The target was a DsbA family protein from an unclassified Streptomyces.

Target sequence: MNDSSSARPAAVLDVWCELECADCRTALDDLRALRARYGDRLELRLRHFPLEKHKHAFAAAQAAEEATEQGQAWPYIEAVLGRVEDLSRKGEPFLIEAARELGLDAEEFDTALIDGRHILIVDADQAEGKAIGVTGTPTFVIGGELLDGSKSQEGLRERIEEIADRLLAEQEA

Starting minibinder: MSPSSRERSRRELRELRDRVYEAYFSGSPEYEELLERLYELAARTSSSSEARRFRRRYLALRLR

Predicted starting complex, target first:
């Protein structure tokens, strides 16, 4: 066997979500389990899908991009989703507070939420999600299969694991 | 820039950004124009070199 196993990551899981979504908060346990099981062999990508009904979702998507720029994407995503009620009640002040609590540059966060620097990334993600059939959040995409978690997440982690295991076995073959 | 002038500039950015959000979700044909105006306002207030860089890249791609 050739050790060209330098190919990393071996599989990609796209998670179409937004940070004012309680169902996306529910998915965090499964996402943590997937990260623990696969490590770097499964790359989890946040894909933005702000729902119009959630007043602060678009701003929160921009905040997640700013956290990515500052090197703390997933801690920020987990912090905001863990307190989704605070986001709904407080709005942008909560997004800035969450950044400060993580030691991020809160002044830069505040500016990033108003100057439009991340709008096009969010727009492009949502357009792509709509084009491939995403209609709610969270929606998982792996191996070309779309798994809609906006109604029920029962069994979805197991299905994701089946697909991931297949993809990883294919790379080793 | 004085503190009160900075606050006025930031309030204007938020108001224009909110109009961009509304146009985005409604599918308004004004969305691209409003976004362009947002980038122009951000560049004039000198509050972010990143917004100016994104504006230049955006305009180069969309307004040939």
């Amino acid at each position: 066997m050739n050790d060209s196993s330098s190919a990393r990551p071996a599989a990609v899981l796209d998670v179409w979500c937004e940070l004012e979504c309680a169902d996306c908060r529910t998915a965090l346990d499964d996402l943590r389990a997937l990260r623990a099981r696969y490590g770097d062999r499964l790359e989890l990508r946040l894909r933005h899908f702000p729902l119009e009904k959630h007043k602060h979702a678009f701003a929160a998507a921009q905040a997640a991009e700013e956290a990515t720029e500052q090197g703390q994407a997933w801690p920020y995503i987990e912090a905001v989703l863990g307190r989704v009620e605070d986001l709904s009640r407080k709005g942008e002040p909560f997004l800035i507070e969450a950044a400060r609590e993580l030691g991020l540059d809160a002044e830069e966060f505040d500016t990033a939420l108003i100057d439009g620097r991340h709008i096009l990334i969010v727009d492009a993600d949502q357009a792509e999600g709509k084009a491939i059939g995403v209609t709610g959040t969270p929606t998982f995409v792996i191996g070309g299969e779309l798994l809609d978690g906006s109604k029920s997440q029962e069994g979805l982690r197991e299905r994701i694991e089946e697909i991931a295991d297949r993809l990883l076995a294919e790379q080793e073959a | 820039m004085s503190p009160s002038s900075r606050e006025r500039s930031r309030r204007e950015l938020r108001e224009l950004r909110d109009r961009v959000y509304e146009a985005y979700f409604s599918g308004s044909p004004e969305y691209e124009e409003l976004l362009e105006r947002l980038y122009e306002l951000a560049a004039r207030t000198s509050s972010s070199s990143e917004a100016r860089r994104f504006r230049r890249r955006y305009l180069a791609l969309r307004l040939r």

All structures and outcomes here were computed, with no binding measurements behind them.

The first round put tryptophan in place of the binder's Leu38 and leucine in place of Phe54, which had rested against target Asp115 and Arg117, respectively. The variant greatly underperformed the starting design in silico. Trp38 spread over target residues 114 to 116 and Ile119, gaining a backbone hydrogen bond, while Leu54 only grazed Arg117. Crowding at 38 or the missing ring at 54 could have been responsible.

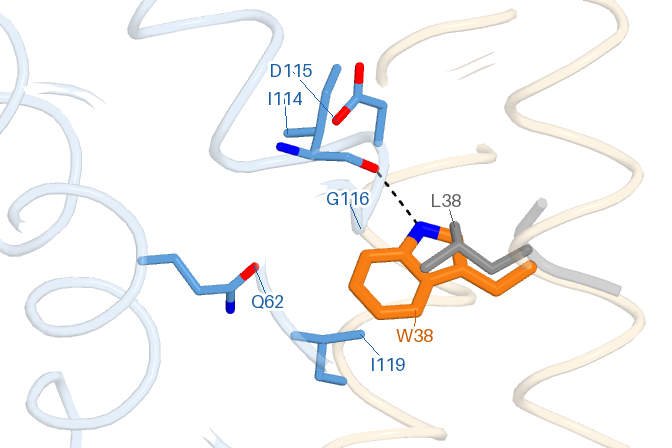
Tryptophan in place of Leu38 near target Ile114, Asp115 and Ile119, with the old side chain gray, the new orange and target residues blue. The close-ups each come from a single predicted structure, whose polar contacts are dashed; only those that persist from model to model count as bonds in the text.

Round two tried tyrosine in place of Leu13, which lay against target Ile114, and leucine in place of Ser47, a loop residue without lasting contacts. Predicted affinity fell sharply. Tyr13 reached target Ile114 and Asp115, Leu47 brushed target Thr111, and binder Ala42 lost Asp115. The larger ring may have fitted poorly.

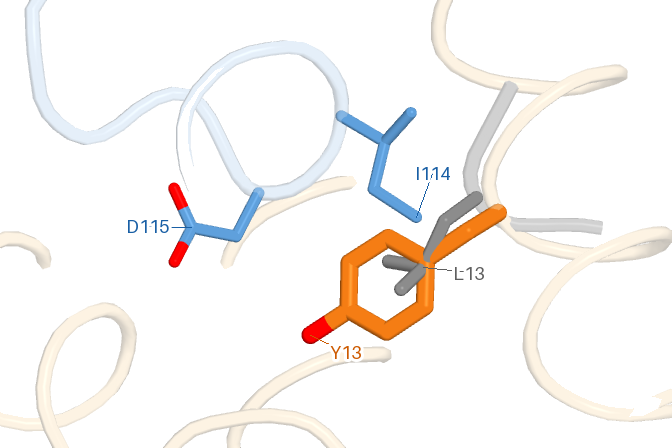
Tyrosine in place of Leu13, beside target Ile114 and Asp115.

Next came asparagine in place of Ala42, which touched target Asp115 from helix 2, and aspartate in place of Glu50, which had no steady partner. Expected affinity was essentially unchanged, so neither was kept. Asn42 hydrogen-bonded to the Asp115 backbone, but losses elsewhere, including binder Arg14's salt bridge to target Asp110, may have offset the gain.

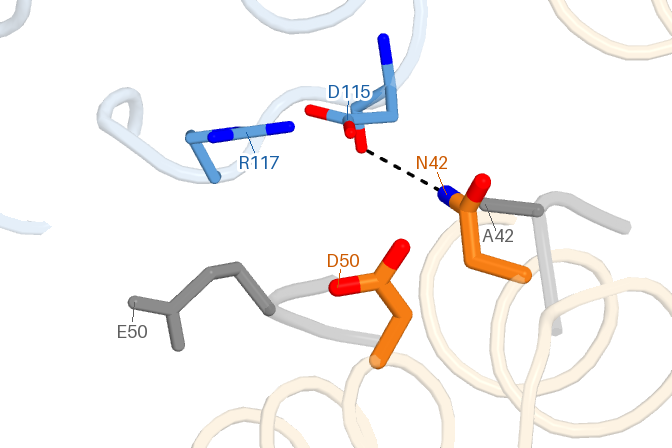
Asparagine in place of Ala42 and aspartate in place of Glu50, with target Asp115 and Arg117.

Round four put threonine in place of Tyr21, a helix 1 residue that touched target Phe58 and hydrogen-bonded to Gln62. This was expected to enhance affinity, and the variant became the current lead. Thr21 retained only the Phe58 contact, suggesting that a compact side chain sufficed and the hydrogen bond was dispensable.

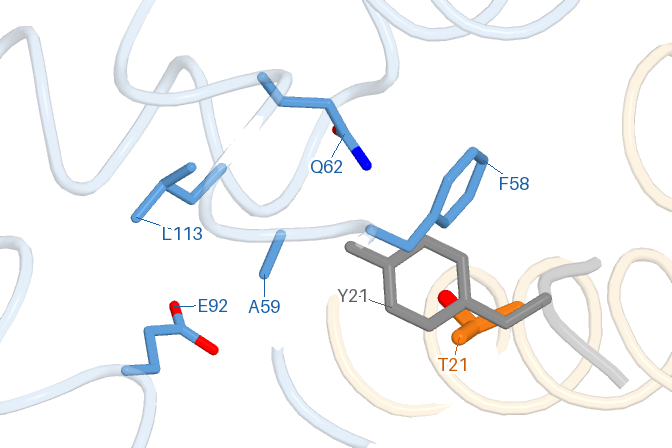
Threonine in place of Tyr21, near target Phe58 and Gln62.

Round five introduced tyrosine in place of both Arg14 and Leu38. The arginine had paired with target Asp110 and leaned on Ile114, while the leucine touched target Asp115. The variant fell far behind the current lead in silico. It could not be placed reliably on the target, leaving lost charge and added bulk as possible causes.

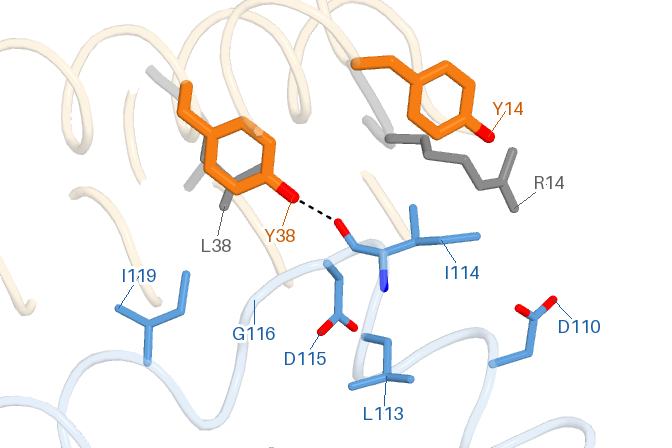
Tyrosine in place of Arg14 and Leu38, with target Asp110, Ile114 and Asp115.

Round six tested phenylalanine in place of Arg57, on helix 3, which lay along target Arg117 and hydrogen-bonded to its backbone. The mutation was expected to reduce affinity substantially. The ring met target Arg117 and Leu120, but binder Tyr31, Leu35 and Leu38 each lost an interaction, so helix 2 may have been unsettled.

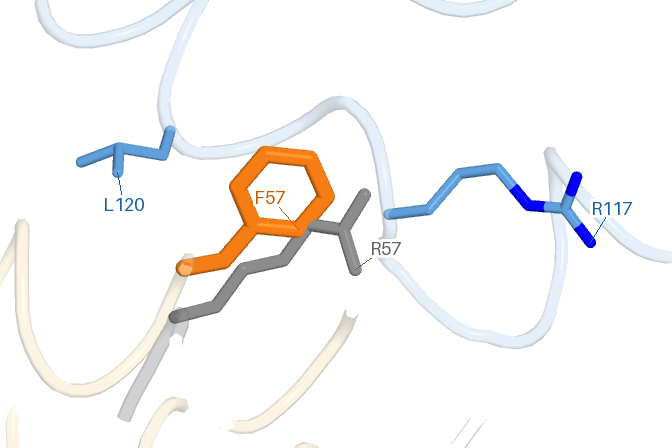
Phenylalanine in place of Arg57, beside target Arg117 and Leu120.

Round seven combined tryptophan in place of Phe25 with aspartate in place of Leu35. The phenylalanine had covered target Pro50, Leu51, Glu52 and Phe58, and the leucine target Ile119 and Leu120. The pair underperformed badly in silico, and no dependable binding arrangement emerged. A charge against nonpolar side chains was plausibly costly, although the larger ring could also have contributed.

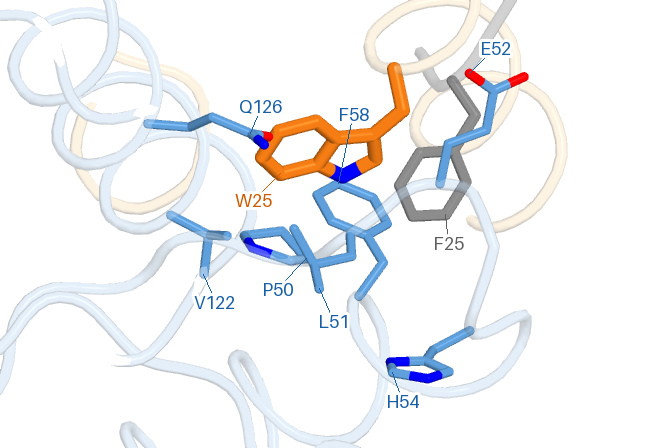
Tryptophan in place of Phe25, overlaid on the earlier design's pose near target Pro50, Glu52 and Phe58.

In round eight, tyrosine in place of that same Phe25 accompanied methionine in place of Val20, which scarcely reached target Ile119. Modelled affinity declined. Met20 contacted target Phe58 and Ile119, and Tyr25 hydrogen-bonded to the backbone of target His54 and Phe58. However, position 25 left target Pro50 and Leu51, and binder Thr21 and Tyr24 lost packing, perhaps outweighing the new bonds.

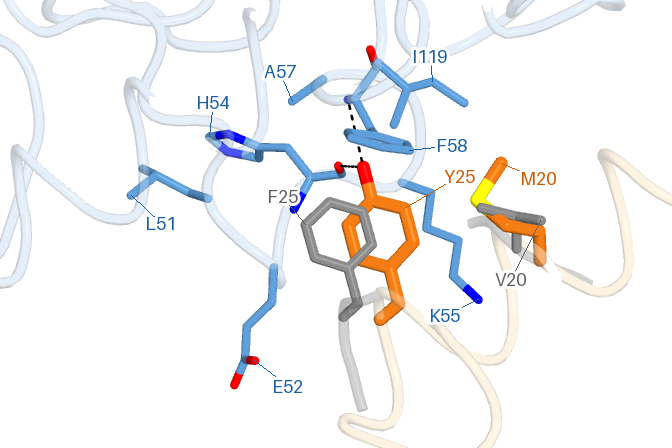
Tyrosine in place of Phe25 and methionine in place of Val20, with target His54, Phe58 and Ile119.

Round nine paired isoleucine in place of Glu32, on helix 2 without a steady target contact, with phenylalanine in place of Arg57, the neighbor of target Arg117. This outperformed the current lead in silico, and both mutations were carried forward. Phe57 again met target Arg117 and Leu120, now without the helix 2 losses. Comparison with round six showed that Ile32 made the difference, presumably indirectly, since it had no lasting target contact either.

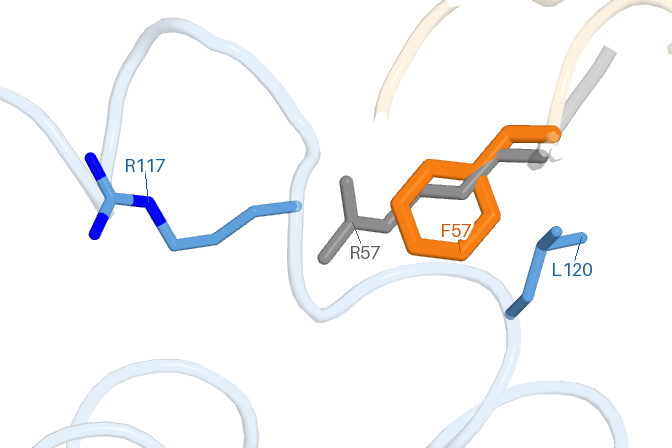
Phenylalanine in place of Arg57, with target Arg117 and Leu120.

Round ten put lysine in place of Arg10, which engaged target Asp110, Thr111 and Ile114, and glutamate in place of Arg53, which paired with target Glu69 and lay against Arg117. A large reduction in affinity was expected. Lys10 kept the Asp110 salt bridge but lacked the Thr111 hydrogen bond, Glu53 found no partner, and binder Phe54 and Phe57 left Arg117. Reversing the charge near Glu69 was a plausible cause, though not isolated.

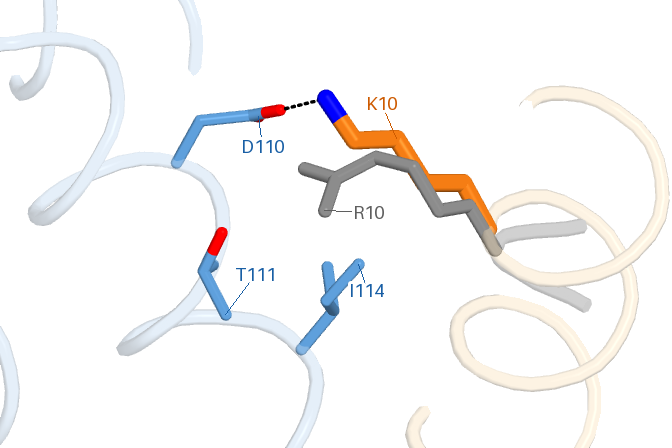
Lysine in place of Arg10, near target Asp110, Thr111 and Ile114.

Asparagine in place of that same Arg10 followed in round eleven, with tyrosine in place of Phe54, which rested on target Asp115 and Arg117. This variant underperformed severely in silico. Its position on the target was uncertain, but a short, neutral asparagine could not have preserved the salt bridge to target Asp110, which may have mattered.

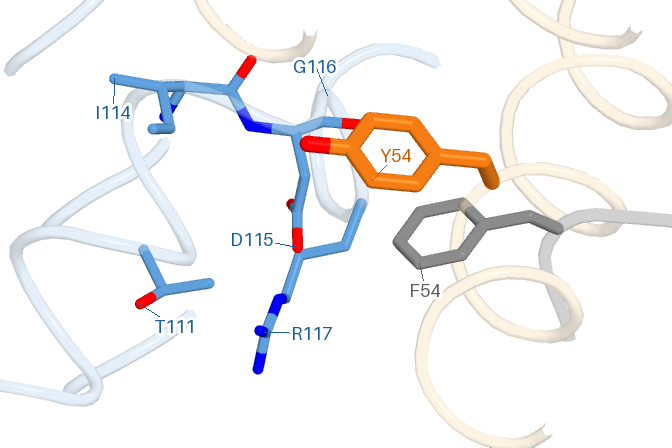
Tyrosine in place of Phe54, overlaid on the earlier design's pose beside target Asp115 and Arg117.

Round twelve tried arginine in place of Leu13, the helix 1 neighbor of target Ile114. Predicted affinity dropped steeply. Arg13 traded that packing for a salt bridge to target Asp115, while binder Arg10 and Arg53 lost their bonds to target Thr111 and Glu69. The new pairing apparently did not repay the disruption.

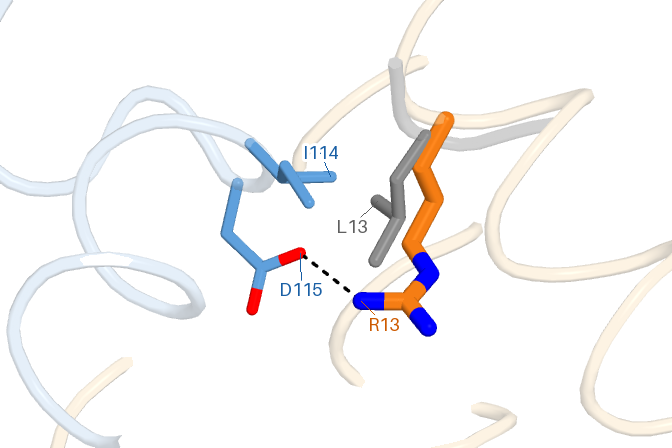
Arginine in place of Leu13, beside target Ile114 and Asp115.

Round thirteen tested leucine in place of Arg53, the partner of target Glu69 and Arg117. It was expected to reduce affinity greatly, and the complex could not be modelled with confidence. This lone mutation suggested that the Glu69 salt bridge was valuable despite the like charge of Arg117 nearby.

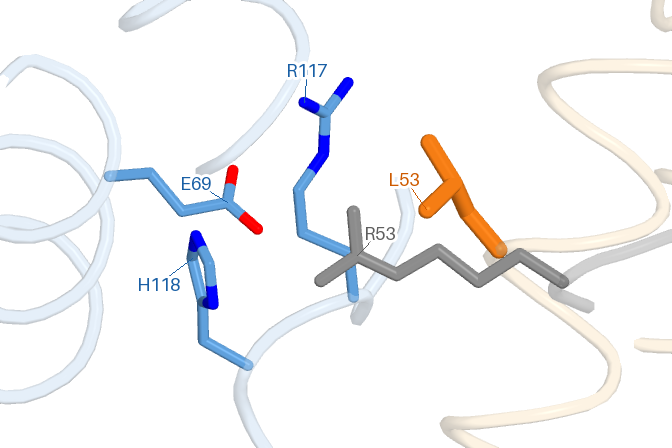
Leucine in place of Arg53, overlaid on the earlier design's pose near target Glu69 and Arg117.

Round fourteen brought glutamate in place of Ser5, which had no stable target contact, and methionine in place of Glu50, which skimmed target Arg117 from helix 3. The variant outperformed the current lead in silico and replaced it. Met50 settled against Arg117 as binder Arg53 gave up that contact, and Glu5 stayed unengaged. Methionine may have suited the arginine's hydrocarbon stem, but neither mutation was tested alone.

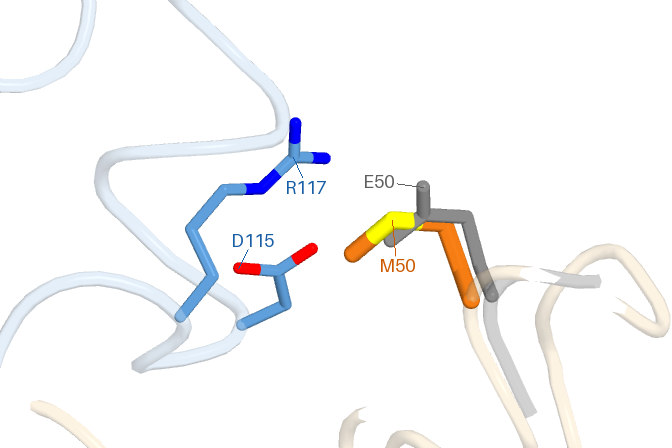
Methionine in place of Glu50, with target Asp115 and Arg117.

Round fifteen put tyrosine in place of Phe54, still against target Asp115 and Arg117, and glutamate in place of Leu59, which lacked a steady partner. Together they were expected to reduce affinity. Tyr54 hydrogen-bonded to Asp115 but left Arg117, and Glu59 gained no contact. Binder Met50 and Phe57 also lost packing, suggesting a less snug helix 3.

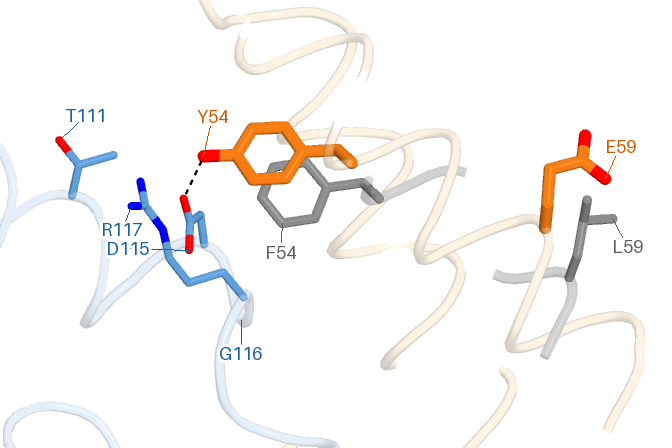
Tyrosine in place of Phe54 and glutamate in place of Leu59, with target Asp115 and Arg117.

Round sixteen joined arginine in place of Leu13, beside target Ile114, with tyrosine in place of Phe54, beside target Asp115 and Arg117. The result was about level in silico, and the current lead stayed. Arg13 formed a salt bridge with Asp115, and Tyr54 hydrogen-bonded to both Asp115 and Arg117, possibly compensating for bonds lost by binder Arg10 and Arg14.

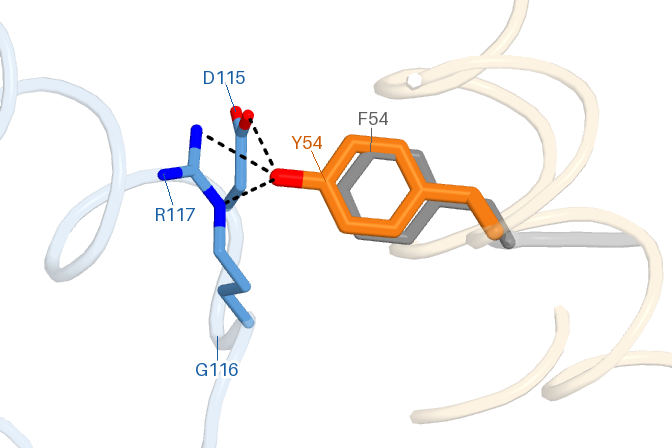
Tyrosine in place of Phe54, near target Asp115, Gly116 and Arg117.

Round seventeen used glycine in place of Arg53, paired with target Glu69, and lysine in place of Phe57, which covered target Arg117 and Leu120. The design underperformed in silico. Neither new residue held a target contact, and packing gained elsewhere seemingly could not replace the salt bridge and ring.

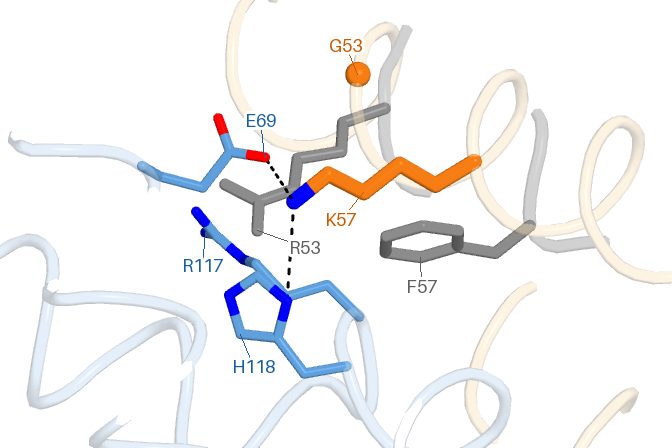
Glycine in place of Arg53 and lysine in place of Phe57 near target Glu69 and Arg117, with the old binder overlaid on the new pose.

Round eighteen returned to arginine in place of Leu13 alone, where leucine still touched target Ile114. Expected affinity fell far below the current lead's. Arg13 kept Ile114 and paired with target Asp115, but binder Arg10 lost its bond to target Thr111, and binder Arg14 its bridge to target Asp110. Another long cation may have disturbed these neighbors.

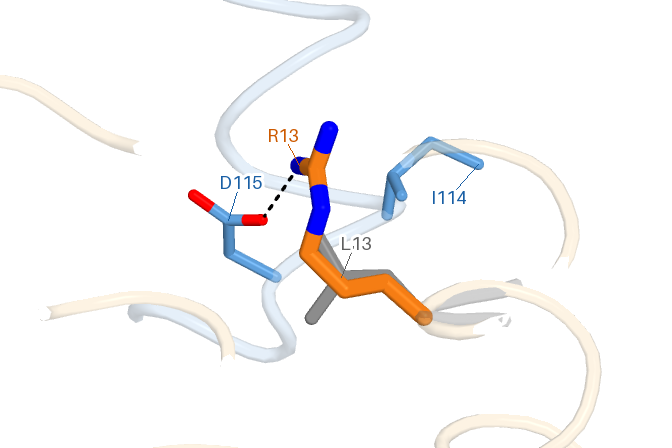
Arginine in place of Leu13, with target Ile114 and Asp115.

The best design came from round fourteen: MSPSERERSRRELRELRDRVTEAYFSGSPEYIELLERLYELAARTSSSSMARRFRRFYLALRLR

It carried Glu5, Thr21, Ile32, Met50 and Phe57, and far outperformed the starting design in silico, with a confidently predicted interface.

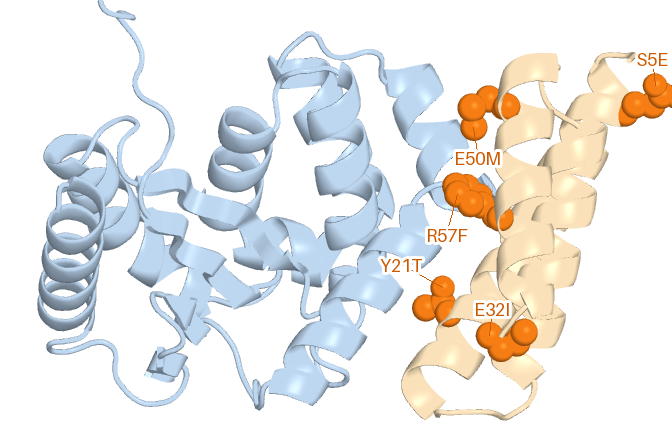
The final complex, with the target pale blue, the binder pale orange and side chains differing from the start as orange spheres.

Overall, the predictions favored surrounding target Ile114 with binder Leu13 and arginines at 10, 14 and 17, whose stems supplied packing while their charges paired with target Asp110 and Glu92. Target Phe58 was suited by a compact Thr21 and aromatic Tyr24 and Phe25 on the binder. On helix 2, leucines at 35 and 38 supplied packing, while tyrosines at 31 and 39 hydrogen-bonded to target Asp123 and the Gly116 backbone. On helix 3, the favored arrangement set nonpolar Met50, Phe54 and Phe57 around target Arg117 and kept binder Arg53 for target Glu69. Phe57 was an improvement only in company with Ile32.

The predictions disfavored variants that gave up arginine at 10, 14 or 53, enlarged 25 or 38, or charged 35, although most of that evidence came from paired mutations. Arginine at 13 was tolerated only alongside Tyr54. New hydrogen bonds or salt bridges to target Asp115 never brought a predicted improvement, and each came with established contacts lost elsewhere.